# Fitting a minibinder to an archaeal ferredoxin

The surface covered by this binder combines short helices and loops, with methionine, aromatic and other nonpolar side chains lying among charged ones. It belongs to a ferredoxin from unclassified Theionarchaea, and the 83-residue minibinder meets it mainly with its first and third helices.

Target sequence: MRLQVNQAQCMGCRICEMVCGADSTSFNPARAKIRIREPLYEHPLVRVCYQCESPECVEACPTEALYKTETMIAFDKEKCISCFSCSESCPYDAIFTYEEYPLKCDLCGGEPLCMRYCPRGVFTLVEGFYAGGE

Starting binder: QLNFPEHMVRFYLIVERKVRERVEEIKNAENPHKALEELLKELAEEYIEEEKLNEEMRKLIRDYARRLVRPVYRDLFGKPAPQ

Predicted structure:
Amino acid sequence: MRLQVNQAQCMGCRICEMVCGADSTSFNPARAKIRIREPLYEHPLVRVCYQCESPECVEACPTEALYKTETMIAFDKEKCISCFSCSESCPYDAIFTYEEYPLKCDLCGGEPLCMRYCPRGVFTLVEGFYAGGE
Amino acid sequence: QLNFPEHMVRFYLIVERKVRERVEEIKNAENPHKALEELLKELAEEYIEEEKLNEEMRKLIRDYARRLVRPVYRDLFGKPAPQ
């Protein structure tokens, strides 16, 4: 399972950052597991974990806190030593840092909030791991 | 009562509709970036009042309206706002 991102549909409203970084009473987009990068003179770029077939973040993790399941790349915070090698190793710059644990999309348990609230239909949930080329 | 994500989506949809309704006015303004900024600020205050938002949510909507100016400008004009 992974989020497929239609980058062309994104206009940069950042609702996805806010819903991902929110709890019931407040929001902190610094805790979001998705980020919008707005380079000057370029289209907004959505950055969110691709759920890679050959995950460099798992290979970089010294404690196996990150691991590949049958459906996604999962994270076990109890094994994490906060080294952030996963964030540094991600070729898509899609694992973020703010507090003691890496911020990597976990698909919200199968119903992604960013997909639910995006007003432009940027996100779809699709089967399989990301193999590259898209 | 609506949660924070629902308010953000509703507000954005109001912005999208109002900007579309006034696109020629904004594009023909002496300073389109400032005209858009003032419109979104006005829409934020109207939304805050109509929804009777608490102090925390008022701050969040105002901040969002300010941050939304550049993305809306780019979406409307196909290029980033001038500095």

Nothing here is measured in a lab: every structure is modelled, and every effect is judged from the computed interface. Each candidate is compared with the incumbent, the best design so far. Replacements are always in the binder, and the ferredoxin's residues are marked as the target's.

## F4Y/Y12A/P71R

F4 rests on target M18 and F27, and P71 on target M11 and G12. Y12 contacts target M11, C13 and P119 and hydrogen-bonds to R120. Is the expected effect of F4Y/Y12A/P71R on affinity positive, negative or null?

Prediction: Strongly negative, with no reliable binding pose. Alanine removes a broad contact surface, and arginine may crowd the loop that proline fits against, though neither is tested alone.

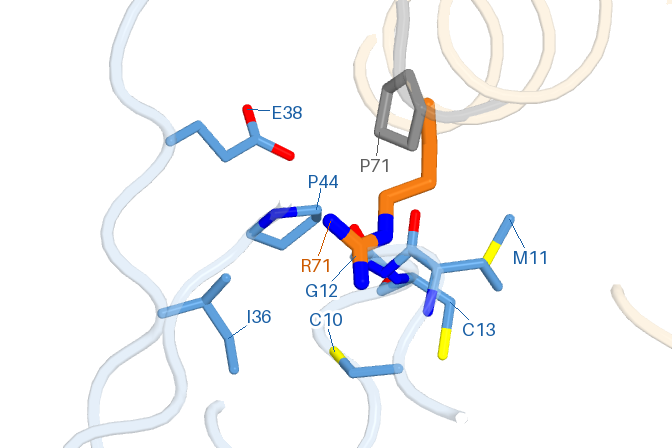
P71R near target M11, G12 and C13, laid onto the earlier pose, with the old side chain gray, the new one orange and target residues blue. Dashes in these pictures mark polar contacts in a single prediction; some don't hold up in repeat predictions, and the text doesn't count them.

## E56R/D75G

E56 has no lasting contact, while D75 lies against target M11 and forms a salt bridge with R120. Would dropping E56R/D75G mean missing a better predicted binder?

Prediction: No, modelled binding declines sharply. The binder shifts, G75 loses its contacts, R56 only grazes target T25, and Y12 loses its hydrogen bond. Glycine is the likelier cause, since it removes a charge pair and tends to destabilize helices.

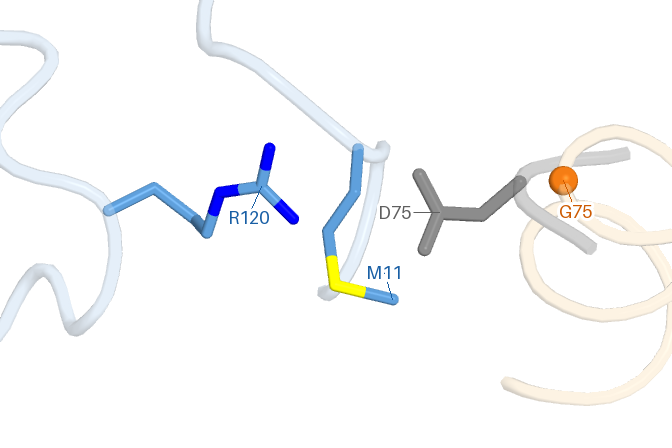
D75G with target M11 and R120.

## E16L/E56R/L68F/R74L

E16 pairs with target R120, E56 is free, and L68 sits on target C13. R74 bridges to target E38 and leans on P44. Say whether E16L/E56R/L68F/R74L raises predicted binding.

Prediction: It doesn't; it lowers it greatly. In a shifted pose, L16 brushes target M11, F68 moves to I15, L74 meets M11 and P44, and R56 stays free. P71 gains target C13, but Y12 and Y64 lose their hydrogen bonds. The new nonpolar contacts apparently cannot make up for the lost polar ones.

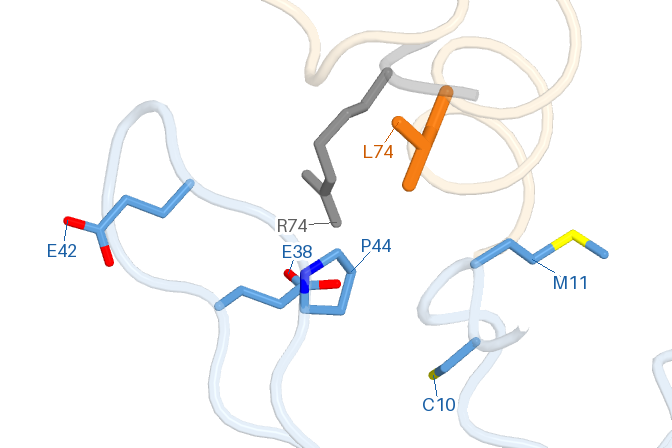
R74L with target M11, E38 and P44.

## Y12R/R74P

Y12 covers target M11, C13 and P119 and bonds to R120, while R74 reaches target E38 and P44. With Y12R/R74P, is modelled binding tightened or loosened?

Prediction: Much loosened, by the look of it, and no dependable pose emerges. R12 would bring positive charge to a nonpolar patch beside target R120, and proline may disrupt the third helix.

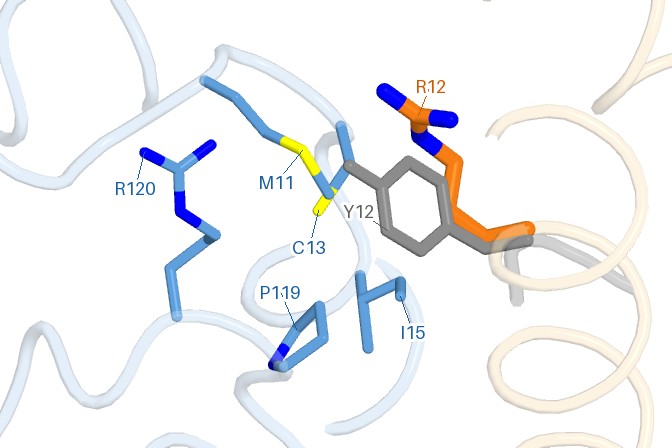
Y12R among target M11, C13, P119 and R120.

## R74K/P80W

R74 pairs with target E38 and contacts P44, and P80, in the binder's tail, skims target L40. Can R74K/P80W be regarded as beneficial for predicted engagement?

Prediction: No, it is highly detrimental, leaving the binder's placement uncertain. Lysine keeps the charge and P80 has little contact to lose, so the contacts do not explain this result.

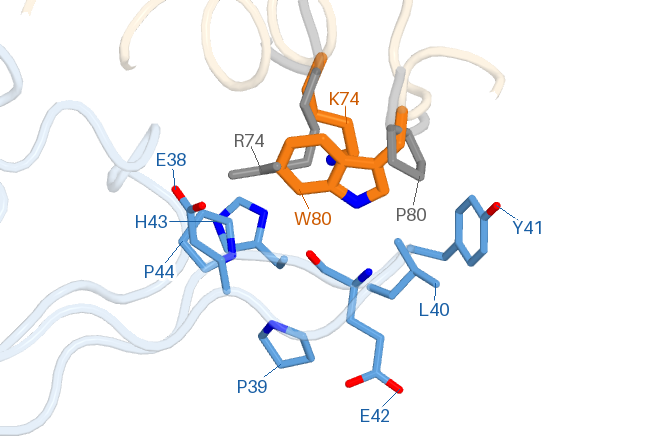
P80W and R74K beside target E38, L40 and P44.

## F4P/Y12F/E56R/R67I

F4 contacts target M18 and F27, and Y12 contacts target M11, C13, P119 and R120. E56 and R67 have no steady partners. Is F4P/Y12F/E56R/R67I predicted to bind more tightly than the incumbent?

Prediction: Yes, more tightly, and it becomes the incumbent. P4 keeps target F27. F12 gives up the hydrogen bond to target R120 but adds I15 to its nonpolar contacts. R56 and I67 lightly touch target F27 and R14, respectively, and R74 leaves target P44. A plain aromatic ring may suit this patch better than tyrosine, though the credit belongs to the set.

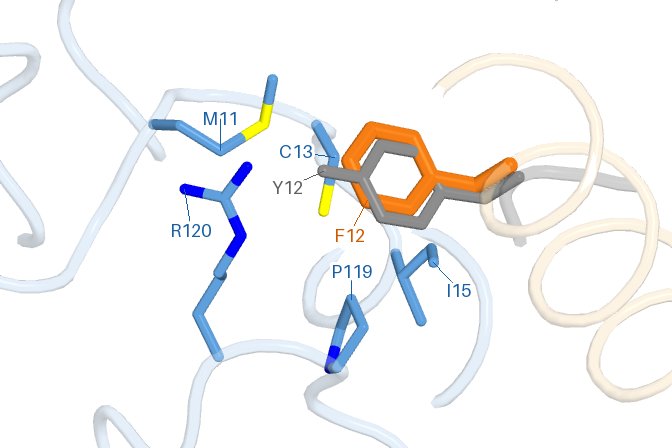
Y12F among target M11, C13, I15, P119 and R120.

## Y64W/R74E/D75N

Y64 hydrogen-bonds to the backbone of target C13 and rests on M18. R74 now contacts target E42 and bonds to its backbone, and D75 holds target M11 and R120. Is the computed effect of Y64W/R74E/D75N on affinity positive, negative or null?

Prediction: Strongly negative, without a trustworthy pose. Tryptophan lacks the tyrosine hydroxyl, asparagine cannot form a salt bridge, and E74 would face an acidic loop. Any of these could contribute.

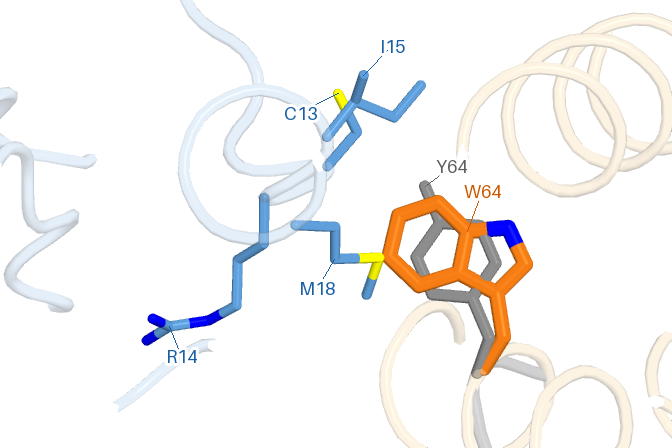
Y64W near target C13, I15 and M18, laid onto the earlier pose.

## Y64L/P71F

Y64 bonds to the backbone of target C13 and contacts M18, while P71 nestles against target M11 and G12. Would discarding Y64L/P71F cost us a better predicted binder?

Prediction: No, expected binding falls steeply and the pose is unresolved. Leucine cannot supply the hydrogen bond, and phenylalanine may be too large so near the target's backbone.

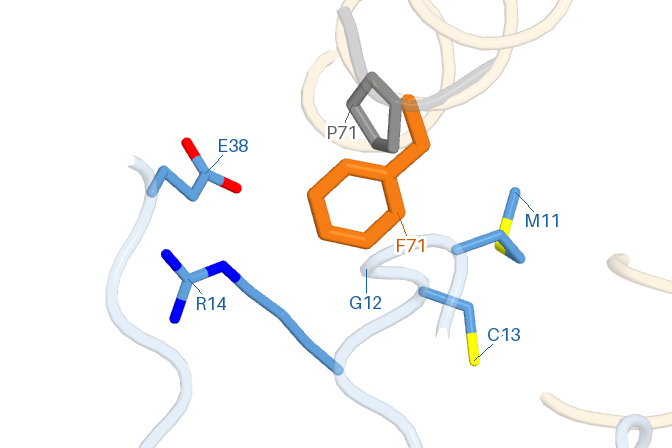
P71F near target M11, G12 and C13, laid onto the earlier pose.

## F12W/R56F/V72W/P80V

F12 sits among target M11, C13, I15 and P119. R56 grazes target F27, V72 grazes target M11, and P80 has no steady contact. Say whether F12W/R56F/V72W/P80V raises modelled binding.

Prediction: It doesn't; it lowers it drastically, and no convincing complex forms. Two tryptophans near target M11 may overfill the available space.

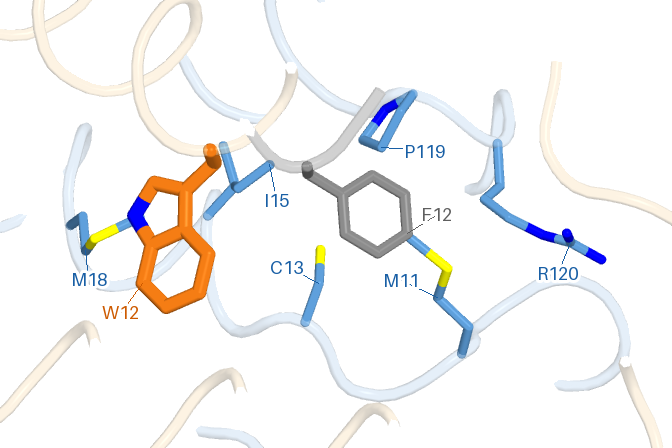
F12W among target M11, C13, I15 and P119.

## L13I/E16T/L60Y

L13 brushes target P119, E16 forms a salt bridge with target R120, and L60 lies on target F27. Does L13I/E16T/L60Y tighten or loosen predicted binding?

Prediction: It appears to loosen it. Y60 keeps target F27 and adds a hydrogen bond to its backbone, but I13 and T16 lose touch with the target, and D75 slips off target M11. The lost salt bridge may outweigh the new bond.

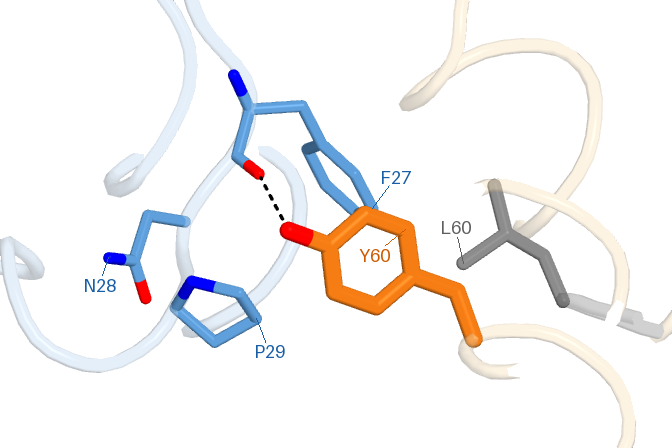
L60Y beside target F27, N28 and P29.

## P71I/R74N

P71 fits against target M11 and G12, and R74 contacts target E42 and bonds to its backbone. Is P71I/R74N beneficial for modelled engagement?

Prediction: No, it is very detrimental, and no firm pose is found. Branched isoleucine may fit poorly where the compact proline ring lies, although N74's share is unknown.

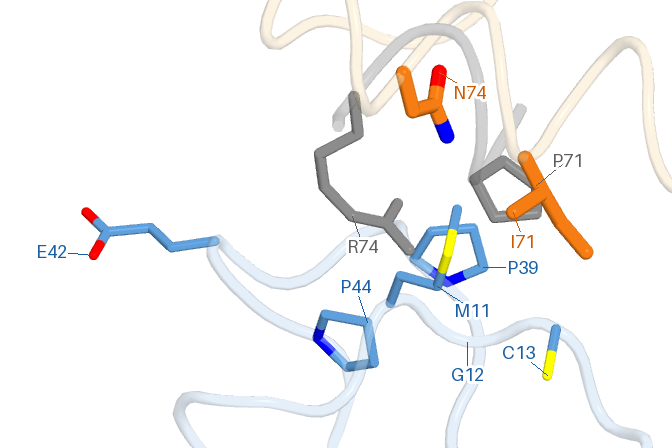
P71I and R74N with target M11, G12, E42 and P44.

## E6I/R74M

E6 lies against target Y117, and R74 touches target E42 and bonds to its backbone. Is E6I/R74M expected to bind more tightly than the incumbent?

Prediction: Yes, more tightly, and it takes over as incumbent. I6 keeps target Y117, whose ring plausibly prefers a nonpolar neighbor to a carboxylate. M74 only skims target E42, so the lost hydrogen bond seems dispensable here.

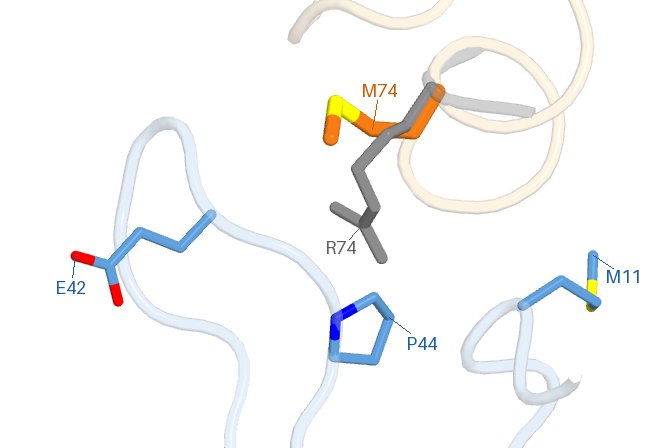
R74M with target M11, E42 and P44.

## M8R/F12H/L13Q/L60R

M8 contacts target M18, and F12 covers target M11, C13, I15 and P119. L13 grazes target P119, and L60 rests on target F27. Is the predicted effect of M8R/F12H/L13Q/L60R on affinity positive, negative or null?

Prediction: Strongly negative, with no credible pose. All four replacements put polar or charged groups against nonpolar surface, probably at a heavy combined cost in displaced water.

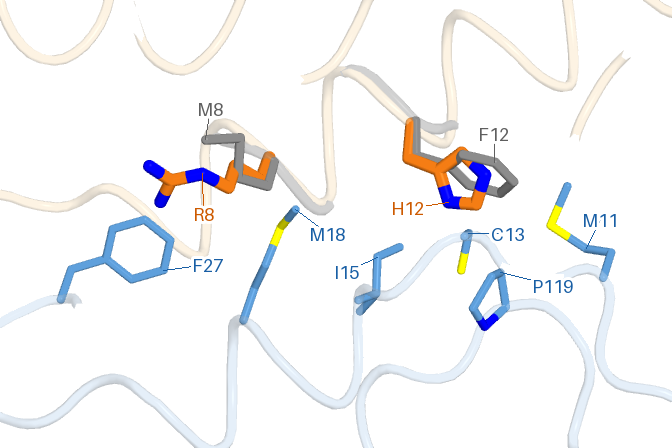
F12H and M8R near target M11, I15, M18 and F27, laid onto the earlier pose.

## P4M/R56M/R70Y/P80L

P4 contacts target F27, which R56 also brushes. R70 forms a salt bridge with target E38, and P80 now lies on target Y41. Would setting aside P4M/R56M/R70Y/P80L mean missing a better predicted binder?

Prediction: No, computed binding drops sharply. M4 keeps target F27, and Y70 meets target L40 and bonds to the backbone of Y41, but M56 and L80 have no steady partners. The new contacts may not repay the lost salt bridge and tail contact.

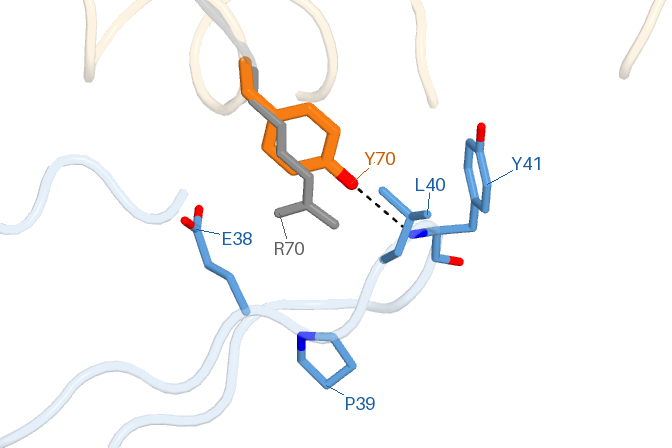
R70Y beside target E38, L40 and Y41.

## K41R/L60E/M74R

K41, on the second helix, has no steady target contact. L60 rests on target F27, and M74 skims target E42. Say whether K41R/L60E/M74R raises expected binding.

Prediction: It does, making this the incumbent. R41 remains free, E60 still lies against target F27, presumably through its methylene groups, and R74 lightly touches target E42 and P44. These contacts do not explain the gain. E60 might steady the helix by pairing with binder R56, but that is conjecture.

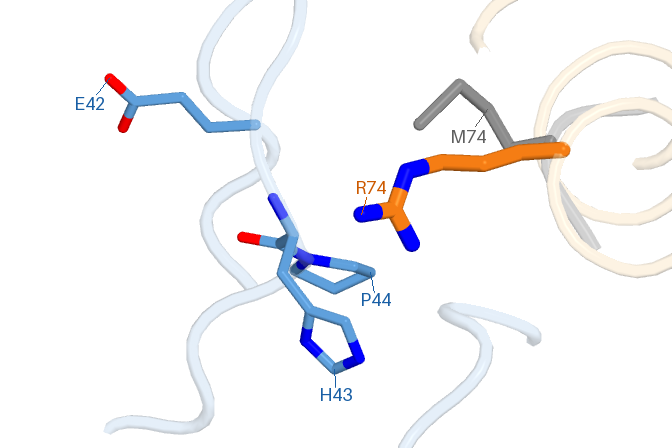
M74R with target E42, H43 and P44.

## L68Q/P71T/R74H

L68 sits on target C13, P71 meets target M11 and G12, and R74 grazes target E42 and P44. With L68Q/P71T/R74H, is predicted binding tightened or loosened?

Prediction: Greatly loosened, it seems, with no settled pose. Glutamine and threonine add polar groups where leucine and proline cover the target's M11–C13 loop, which may spoil that close fit.

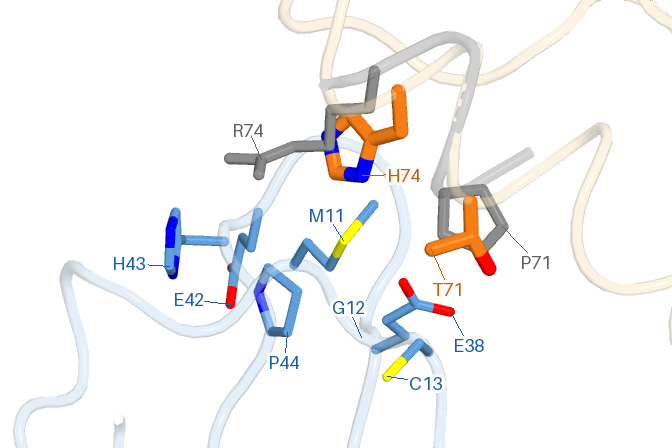
P71T and R74H with target M11, G12, E42 and P44.

## P4D/P5K/R74M

P4 contacts target T25 and F27, and P5 sits among target M18, V19, A22 and F27. R74 brushes target E42 and P44. Can P4D/P5K/R74M be considered beneficial for computed engagement?

Prediction: No, it is severely detrimental, and the binder finds no reliable position. Since M74 appears in an earlier incumbent, suspicion falls on the two charges entering a largely nonpolar patch.

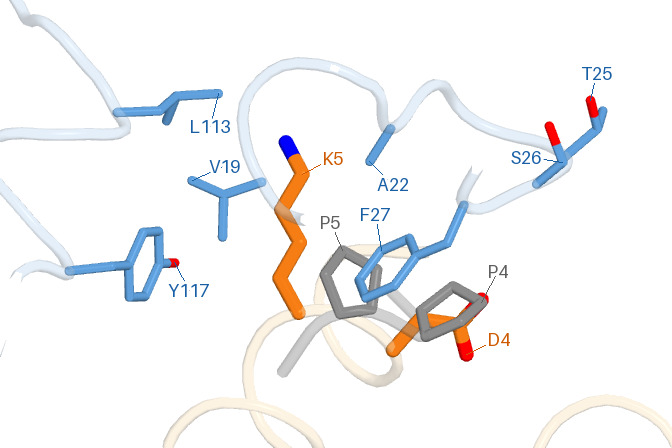
P5K and P4D near target V19, A22, T25 and F27.

## V9M/L13D/Y64F/P71T

V9 contacts target I15 and Y117, and L13 skims target P119. Y64 bonds to the backbone of target C13 and touches M18, while P71 meets target M11 and G12. Is V9M/L13D/Y64F/P71T predicted to bind more tightly than the incumbent?

Prediction: No, far less tightly, and its pose is uncertain. F64 lacks the hydrogen-bonding hydroxyl, and M9 and T71 may disturb close packing, but their effects cannot be separated.

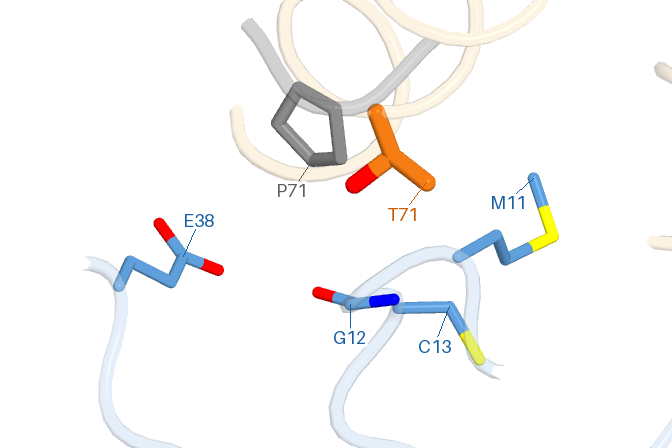
P71T with target M11, G12, C13 and E38.

## What this ferredoxin asks of a binder

The best design comes from K41R/L60E/M74R and carries F4P/E6I/Y12F/K41R/E56R/L60E/R67I relative to the start, with position 74 back at arginine. Its modelled interface is well defined, and its predicted binding is far better than the starting design's.

Final binder: QLNPPIHMVRFFLIVERKVRERVEEIKNAENPHKALEELLRELAEEYIEEEKLNERMRKEIRDYARILVRPVYRDLFGKPAPQ

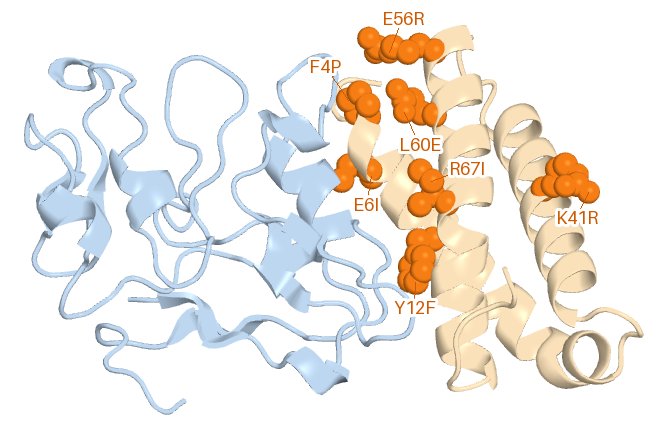
The whole final complex, with the target pale blue, the binder pale orange and side chains that differ from the start as orange spheres.

On the first helix, the predictions favor a nonpolar face. Binder P4, P5 and M8 cover the area around target M18 and F27, I6 and V9 meet target Y117, and F12 fills the patch formed by target M11, C13, I15 and P119.

On the third helix, they favor L68 and compact P71 against the target's M11–C13 loop, with Y64 hydrogen-bonding to that loop's backbone. Acidic side chains at binder 16 and 75 both pair with target R120. The rim accepts charge: binder R56 bonds to the backbone of target T25, E60 lies on target F27, and position 74 can hold arginine or methionine. In the tail, P80 rests on target Y41.

The predictions argue against charges on the first helix's nonpolar face, added bulk around target M11, replacing binder P71 or Y64, and removing either acid that pairs with target R120. Because every candidate changes several residues, these preferences are inferred from recurring patterns, and none is established for a single replacement.